Student: Here is a nanobody and its target, a C40 family peptidase from Streptomyces, both numbered sequentially.

Target: LGDDSSASGRAAAAFSAAQSKIGSPYVYGASGPSSYDCSGLTSWAYAQAGVSIPRTSEAQAGIGTRLTRSQLQVGDLVFFFNDLHHVGLYAGNGQILHAPRTGTVVRYESMDTIGGPFMFGVRV

Starting nanobody: QVQLQESGGGLVQAGGSLRLSCAASGTTFTFDDMGWYRQAPGKERELVAGISIGGITGYADSVKSRFTISRDNAKNTVYLQMNSLKPEDTAVYYCAALNYDPTWTRYWGQGTQVTVSS

In silico complex, binder last:
């Protein structure tokens, strides 16, 4: 865990917390402790790092400076679709850790297989 | 064209109950997920409750045990039973629905006002 109070330290802590939830089922509307939707996972994860972020993905998209794909670091929020209805945590190497959709679990996935366009990232 | 229409909002005293409904039209498919959001003046829209096509539910902590989401797949309709209402529940309530095929698409209703007086 990073003890750094900087954005990268909080992002690393949030990512580590989200990793502990791999295998948890996706449930639309859920934010833990046993099930999550996409923005429920990200908000729960950052709460474990001591940081409060909004509950919905589109509100989370507005909390910071937009990042291009090349600027992403592990734990950054990554947003998809023109209406920003999907979010995950950047996991490095073009992958995210996220709660994808009904019938799935918290898992790693390539940003290129999400089923909609990458829009931008945000550093919490 | 898919349309979602909320109904059931209104004015109610604290401790009272309301039941919201949201019916879909303009579609031949059943949505994968349906849910309710709310937005109070000057605040961000927040997720209240969601329900999958198979009936699995999720709730915001602020409404757990007081609100119950349900759906009727044959009617493509989602409901929100709101009990033990508090002034802080005052908001415009929006219906939302998701379909994942062929692309992940979210649809919004127009909103219905719920006002809880003390």
């Amino acid at each position: 865990l990073g003890d750094d109070s900087s954005a990268s330290g909080r992002a690393a802590a949030a990512f580590s917390a989200a990793q502990s939830k791999i295998g948890s089922p996706y449930v639309y509307g859920a934010s833990g402790p046993s099930s999550y939707d996409c923005s429920g996972l990200t908000s729960w994860a950052y709460a474990q790092a001591g940081v409060s972020i909004p509950r919905t993905s589109e509100a989370q998209a507005g909390i910071g400076t937009r990042l291009t794909r090349s600027q992403l670091q592990v734990g950054d929020l990554v947003f998809f679709f023109n209406d920003l209805h999907h979010v995950g945590l950047y996991a490095g190497n073009g992958q995210i850790l996220h709660a994808p959709r009904t019938g799935t679990v918290v898992r790693y996935e390539s940003m290129d297989t999400i089923g909609g366009p990458f829009m931008f990232g945000v550093r919490v | 064209q898919v349309q979602l229409q909320e109904s059931g909002g209104g004015l109610v005293q604290a401790g009272g109950s309301l039941r919201l409904s949201c019916a879909a039209s303009g579609t031949t498919f059943t949505f994968d997920d349906m849910g309710w959001y709310r937005q109070a003046p000057g605040k961000e829209r927040e997720l209240v409750a969601g329900i999958s096509i198979g009936g699995i539910t999720g709730y915001a902590d602020s409404v757990k045990s007081r609100f119950t989401i349900s759906r009727d797949n044959a009617k493509n309709t989602v409901y929100l039973q709101m009990n033990s209402l508090k002034p802080e529940d005052t908001a415009v309530y929006y219906c939302a629905a998701l379909n994942y095929d062929p692309t992940w698409t979210r649809y919004w209703g127009q909103g219905t006002q719920v006002t809880v007086s003390s």

How does it sit?

Tutor: Mostly against target loops. Binder D33, Y37 and L98 gather around target Y28, with D33 also hydrogen-bonding to target T102. In CDR3, W104 rests against target F81, H85, H86, P100, R101 and I114, while R106 forms salt bridges with target E58 and D83. All structures and outcomes here are computed predictions about the interface, not measurements.

Student: Is M34A an improvement on the starting design?

Tutor: No, a predicted step backward. M34, in CDR1, only grazes target Y28, and with alanine no reliable pose emerges. So slight a contact doesn't explain the loss.

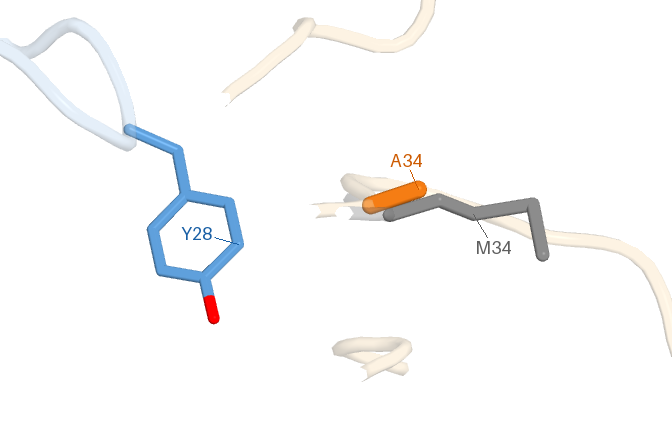
M34A near target Y28, with the old side chain gray, the new one orange and target residues blue. These views use one predicted model apiece and draw its polar contacts as dashes; the text goes by what most predictions agree on, which may be fewer bonds.

Student: Should G35V/T57Q/T105N/R106H keep, gain or lose binding?

Tutor: It is expected to lose binding, and its placement is uncertain. R106 had the salt bridges, while the other three were marginal contacts. Mostly neutral histidine may replace that charge poorly, but no substitution is isolated.

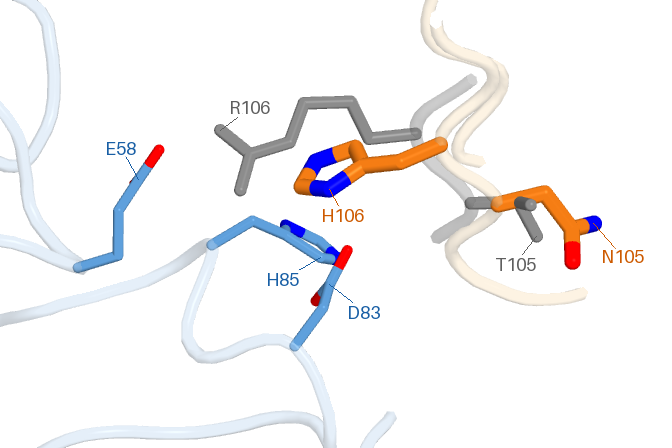
R106H and T105N, overlaid on the earlier pose, with target E58, D83 and H85.

Student: Does L98Y/Y100S make a better or worse binder?

Tutor: A worse one, by prediction, with no settled pose. In CDR3, L98 lay against target Y28 and Y100 against target R101. Tyrosine may crowd the first site, or serine leave the second underfilled.

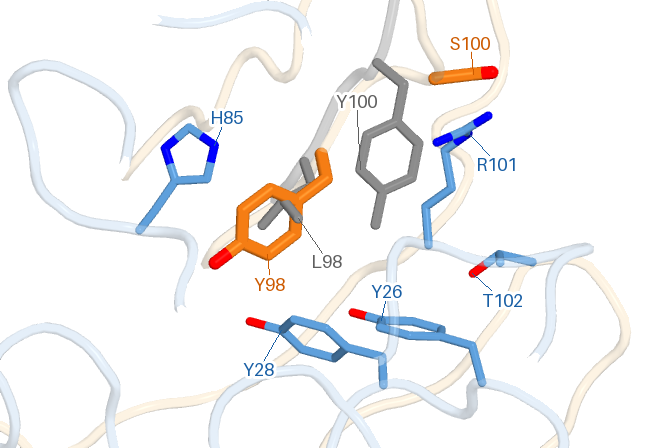
L98Y and Y100S with target Y26, Y28, H85, R101 and T102.

Student: How does L98K change affinity?

Tutor: It is predicted to raise it. Lysine keeps leucine's packing on target Y28 and adds a hydrogen bond to target Y26, although binder W104 stops packing against target H85. A long hydrocarbon stem with a polar tip seems to suit these tyrosines. This candidate becomes the incumbent, the best so far, on which the next substitutions are made.

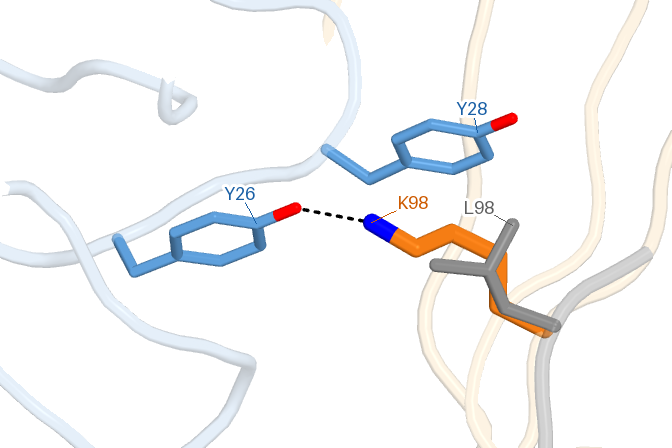
L98K beside target Y26 and Y28.

Student: Is R106N an upgrade?

Tutor: No, a predicted downgrade. In the incumbent, R106 pairs with target E58 and leans on target H85. Shorter, neutral asparagine cannot form that salt bridge, which may be why the pose becomes uncertain in this setting.

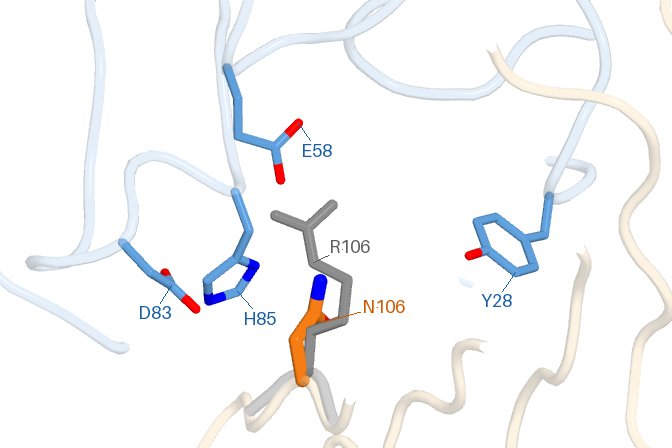
R106N with target Y28, E58, D83 and H85.

Student: What does D33L/G50D/T57R/G58K do to affinity?

Tutor: It lowers predicted affinity sharply, leaving no dependable pose. Leucine cannot make D33's side-chain hydrogen bond to target T102. The CDR2 substitutions also put larger, charged groups where small residues skimmed target V27 to G29. Either could hurt.

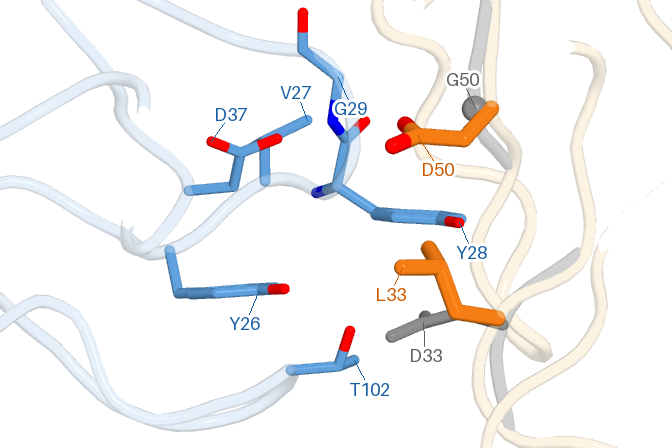
D33L and G50D, overlaid on the earlier pose, with target Y26 to G29, D37 and T102.

Student: Does M34A/I53S/G58N/R106N improve on the incumbent?

Tutor: Yes, a predicted improvement, and it takes over. Where G58 hardly met the target, N58 hydrogen-bonds to the backbone of target Y28 and packs against target A30. N106 gives up the salt bridge but stays against target H85. A34 still brushes target Y28, and position 53 has no steady contact either way.

Elsewhere, binder Y100 gains packing and a backbone hydrogen bond at target T102, and binder E44 meets target P54, while binder Y37 and I56 loosen from target Y28 and V27. M34A and R106N each fared worse alone, so context matters. N58 may compensate, but it isn't tested separately.

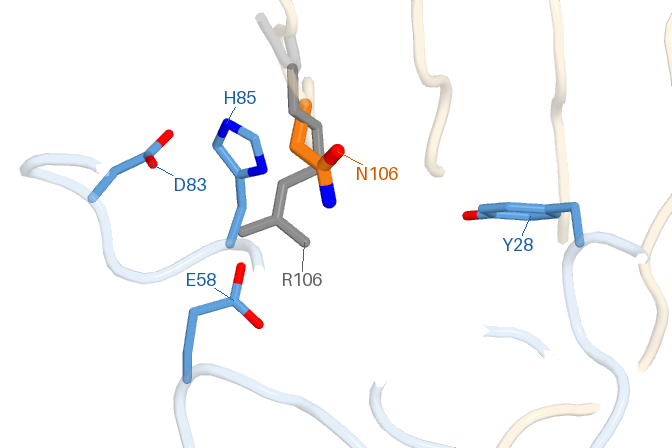
R106N in this combination, with target Y28, E58, D83 and H85.

Student: Is D33I expected to keep, gain or lose binding?

Tutor: To lose a great deal, with no trustworthy pose. D33 packs against target Y28 and hydrogen-bonds to target T102. Branched, nonpolar isoleucine has no side-chain group for that bond, so this lone substitution suggests aspartate's polarity or shape matters.

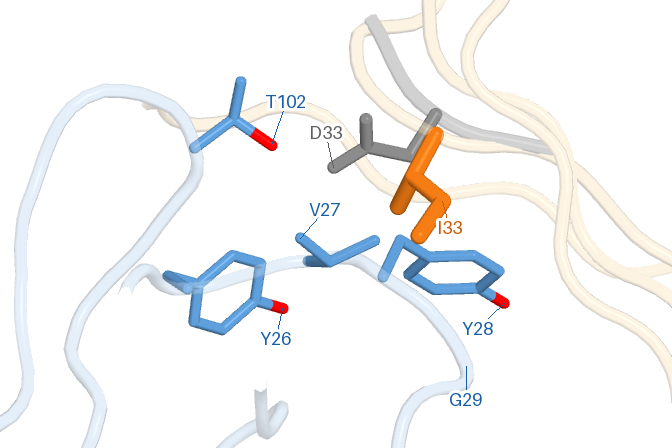
D33I, overlaid on the earlier pose, with target Y26 to G29 and T102.

Student: Better or worse with F29R/T30P/W104P/T105P?

Tutor: Much worse in the prediction, and the pose is unresolved. Binder F29 and T30 had no steady contacts, and T105 just touched target H85. W104 covered the patch around target F81 and bonded to H85 through the backbone. The prolines could distort CDR1 or CDR3, but the blame can't be divided.

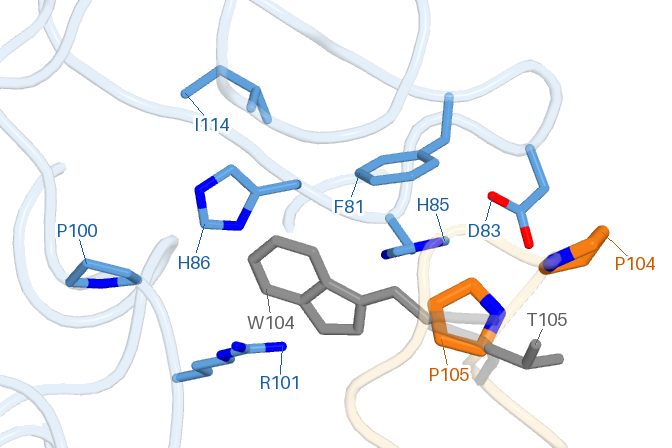
W104P and T105P, overlaid on the earlier pose, with target F81, H85, H86 and R101.

Student: How does G35S change affinity?

Tutor: It is expected to lower it greatly, with no convincing pose. G35 sits at the edge of contact with target Y28. Perhaps even a small side chain lacks room there, which would also fit the earlier valine candidate.

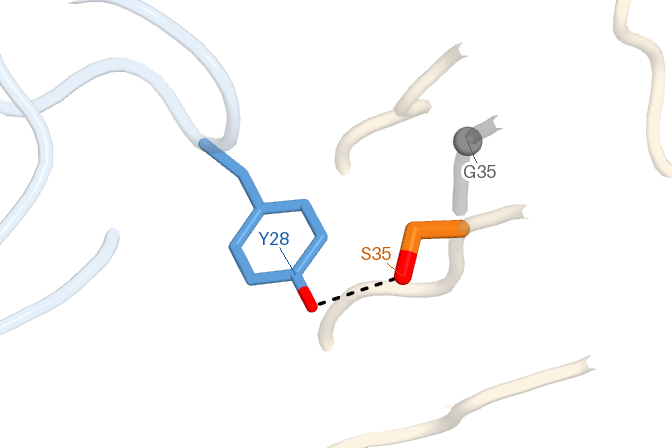
G35S beside target Y28.

Student: Is D33E/I56E/Y100W/N106G an upgrade?

Tutor: No, a large predicted downgrade without a clear pose. Both D33 and Y100 hydrogen-bonded to target T102, and longer glutamate or bulkier tryptophan could upset that geometry. Glycine also removes N106's side chain from target H85, while I56 merely grazed target V27. The causes remain entangled.

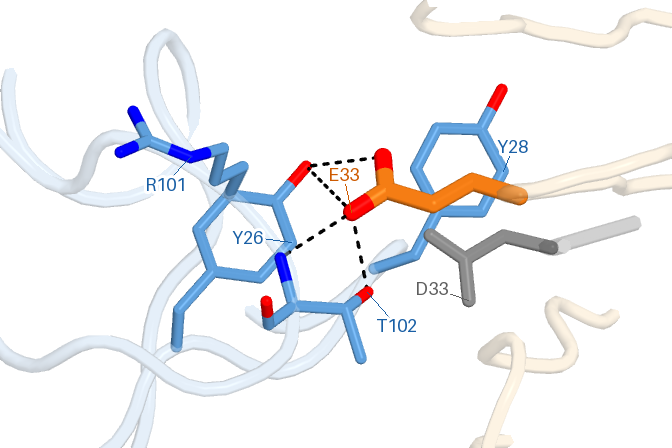
D33E with target Y26, Y28, R101 and T102.

Student: What does D33E/G35Y do to affinity?

Tutor: Predicted affinity falls steeply, and placement is unreliable. Glutamate keeps D33's charge but may overshoot target T102, while tyrosine puts a whole ring where glycine bordered target Y28. Either might disrupt the fit.

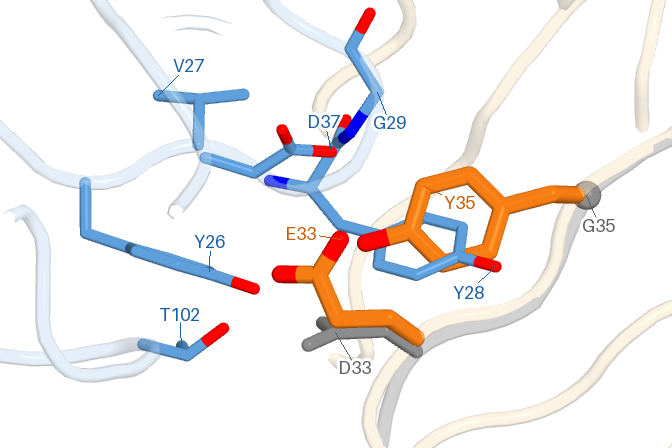
D33E and G35Y, overlaid on the earlier pose, with target Y26 to G29, D37 and T102.

Student: Is W104L/N106T an improvement?

Tutor: No, a long step backward in the model, with no firm pose. Leucine offers less surface than W104 to target F81, H85, H86, P100 and R101, and branched threonine may sit against H85 less well than N106. Neither effect is isolated.

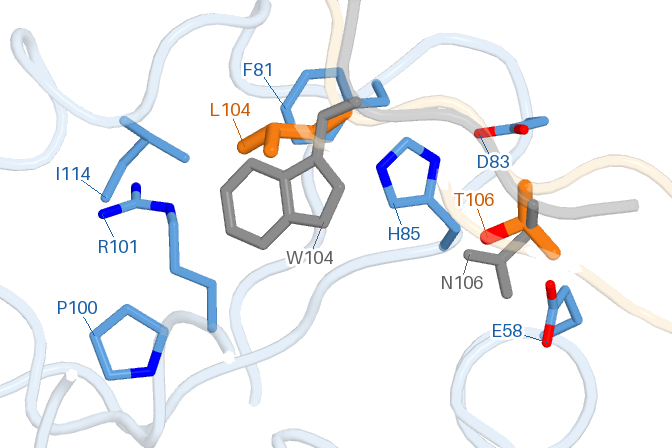
W104L and N106T with target E58, F81, D83, H85 and R101.

Student: Should D33T/N58S/A96D/Y100S keep, gain or lose binding?

Tutor: It is predicted to lose heavily, and no pose is convincing. Threonine and serine may fail to reproduce the hydrogen bonds from D33 and Y100 to target T102, and from N58 to the backbone of target Y28. A96D also brings a charge near Y28.

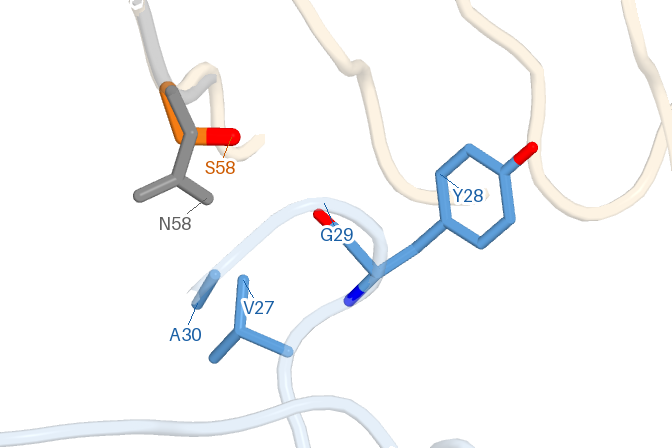
N58S, overlaid on the earlier pose, with target V27 to A30.

Student: Does W104P/T105G make a better or worse binder?

Tutor: A much better one, by prediction, and the new incumbent. Of tryptophan's broad contacts, proline retains only target F81, and G105 brushes target D83 and H85. The gains lie elsewhere: binder K98 hydrogen-bonds to the backbone of target H85, binder D101 forms a salt bridge with target R101, and binder N106 packs against target E58.

Rigid proline beside flexible glycine may reshape CDR3 so these residues can reach. W104P also appeared in a much poorer candidate, next to another proline, so the credit belongs to the pair.

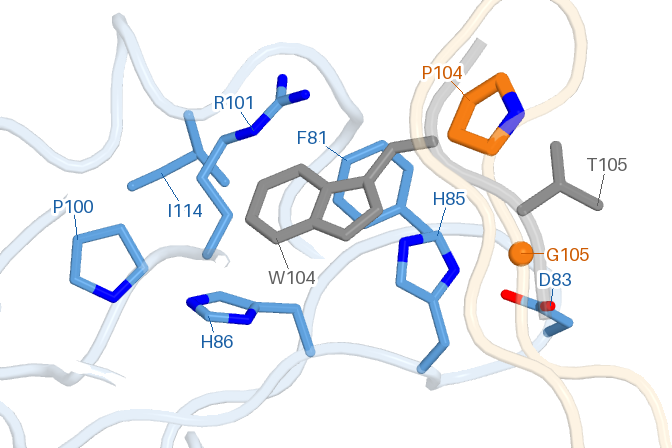
W104P and T105G with target F81, D83, H85, H86 and R101.

Student: How does D33G/G35P change affinity?

Tutor: It is expected to lower it severely, leaving the pose in doubt. Glycine removes the side chain that met target Y28 and T102, and proline constrains the backbone at position 35, close to Y28. Both could contribute.

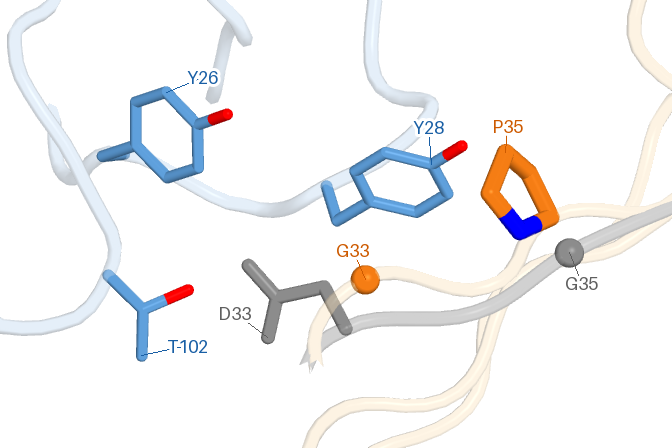
D33G and G35P, overlaid on the earlier pose, with target Y26, Y28 and T102.

Student: Is A34S/G105A an upgrade?

Tutor: No, a major predicted downgrade. S34 grazes target Y28 as alanine did, and A105 brushes target H85 but no longer D83. Binder P104 gains a backbone hydrogen bond to target H85, yet K98 loses its own bond there. Binder N106 loses its packing on target E58 and its backbone bond to target D83. The loop may need glycine's freedom, though A34S cannot be excluded.

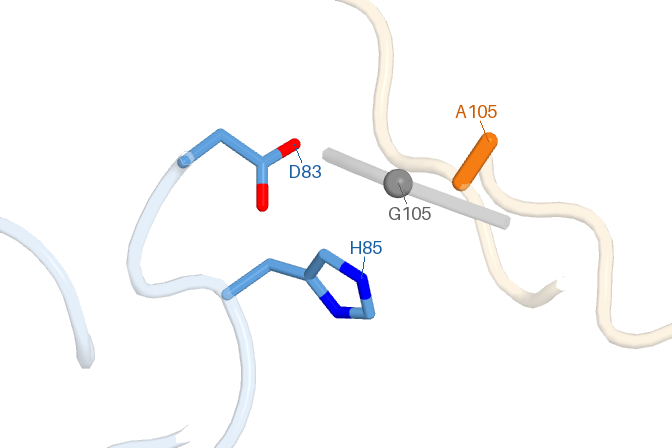
G105A with target D83 and H85.

Student: Which design comes out best, and what does this target want?

Tutor: The incumbent, carrying M34A/I53S/G58N/L98K/W104P/T105G/R106N. It is predicted to bind far better than the start, with a confidently modelled interface.

Final nanobody: QVQLQESGGGLVQAGGSLRLSCAASGTTFTFDDAGWYRQAPGKERELVAGISSGGITNYADSVKSRFTISRDNAKNTVYLQMNSLKPEDTAVYYCAAKNYDPTPGNYWGQGTQVTVSS

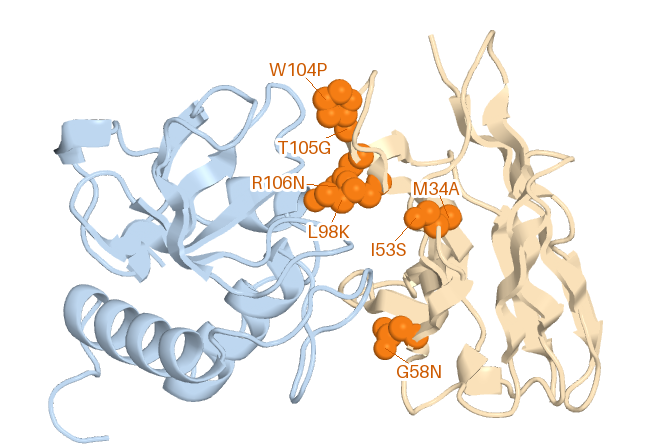
The final complex, target pale blue and binder pale orange, with side chains that differ from the start as orange spheres.

Tutor: The predictions favor side chains that both pack and hydrogen-bond. On the binder, that means aspartate at 33 for target Y28 and T102, lysine at 98 for Y28 and the H85 backbone, and tyrosine at 100 for R101 and T102. Asparagine at 58 meets target A30 and, in the final model, the G29 backbone. Asparagine at 106, favored only in combination, engages target E58, D83 and H85.

They also favor acidic binder D101 opposite target R101, and proline followed by glycine at 104 and 105, near target F81. Framework Y37, L47 and W108 add packing against target T56 and G29, with W108 also hydrogen-bonding to target E58.

The models argue against replacing binder D33 or G35, and against disturbing Y100 or G105, although those last two were only changed alongside other positions.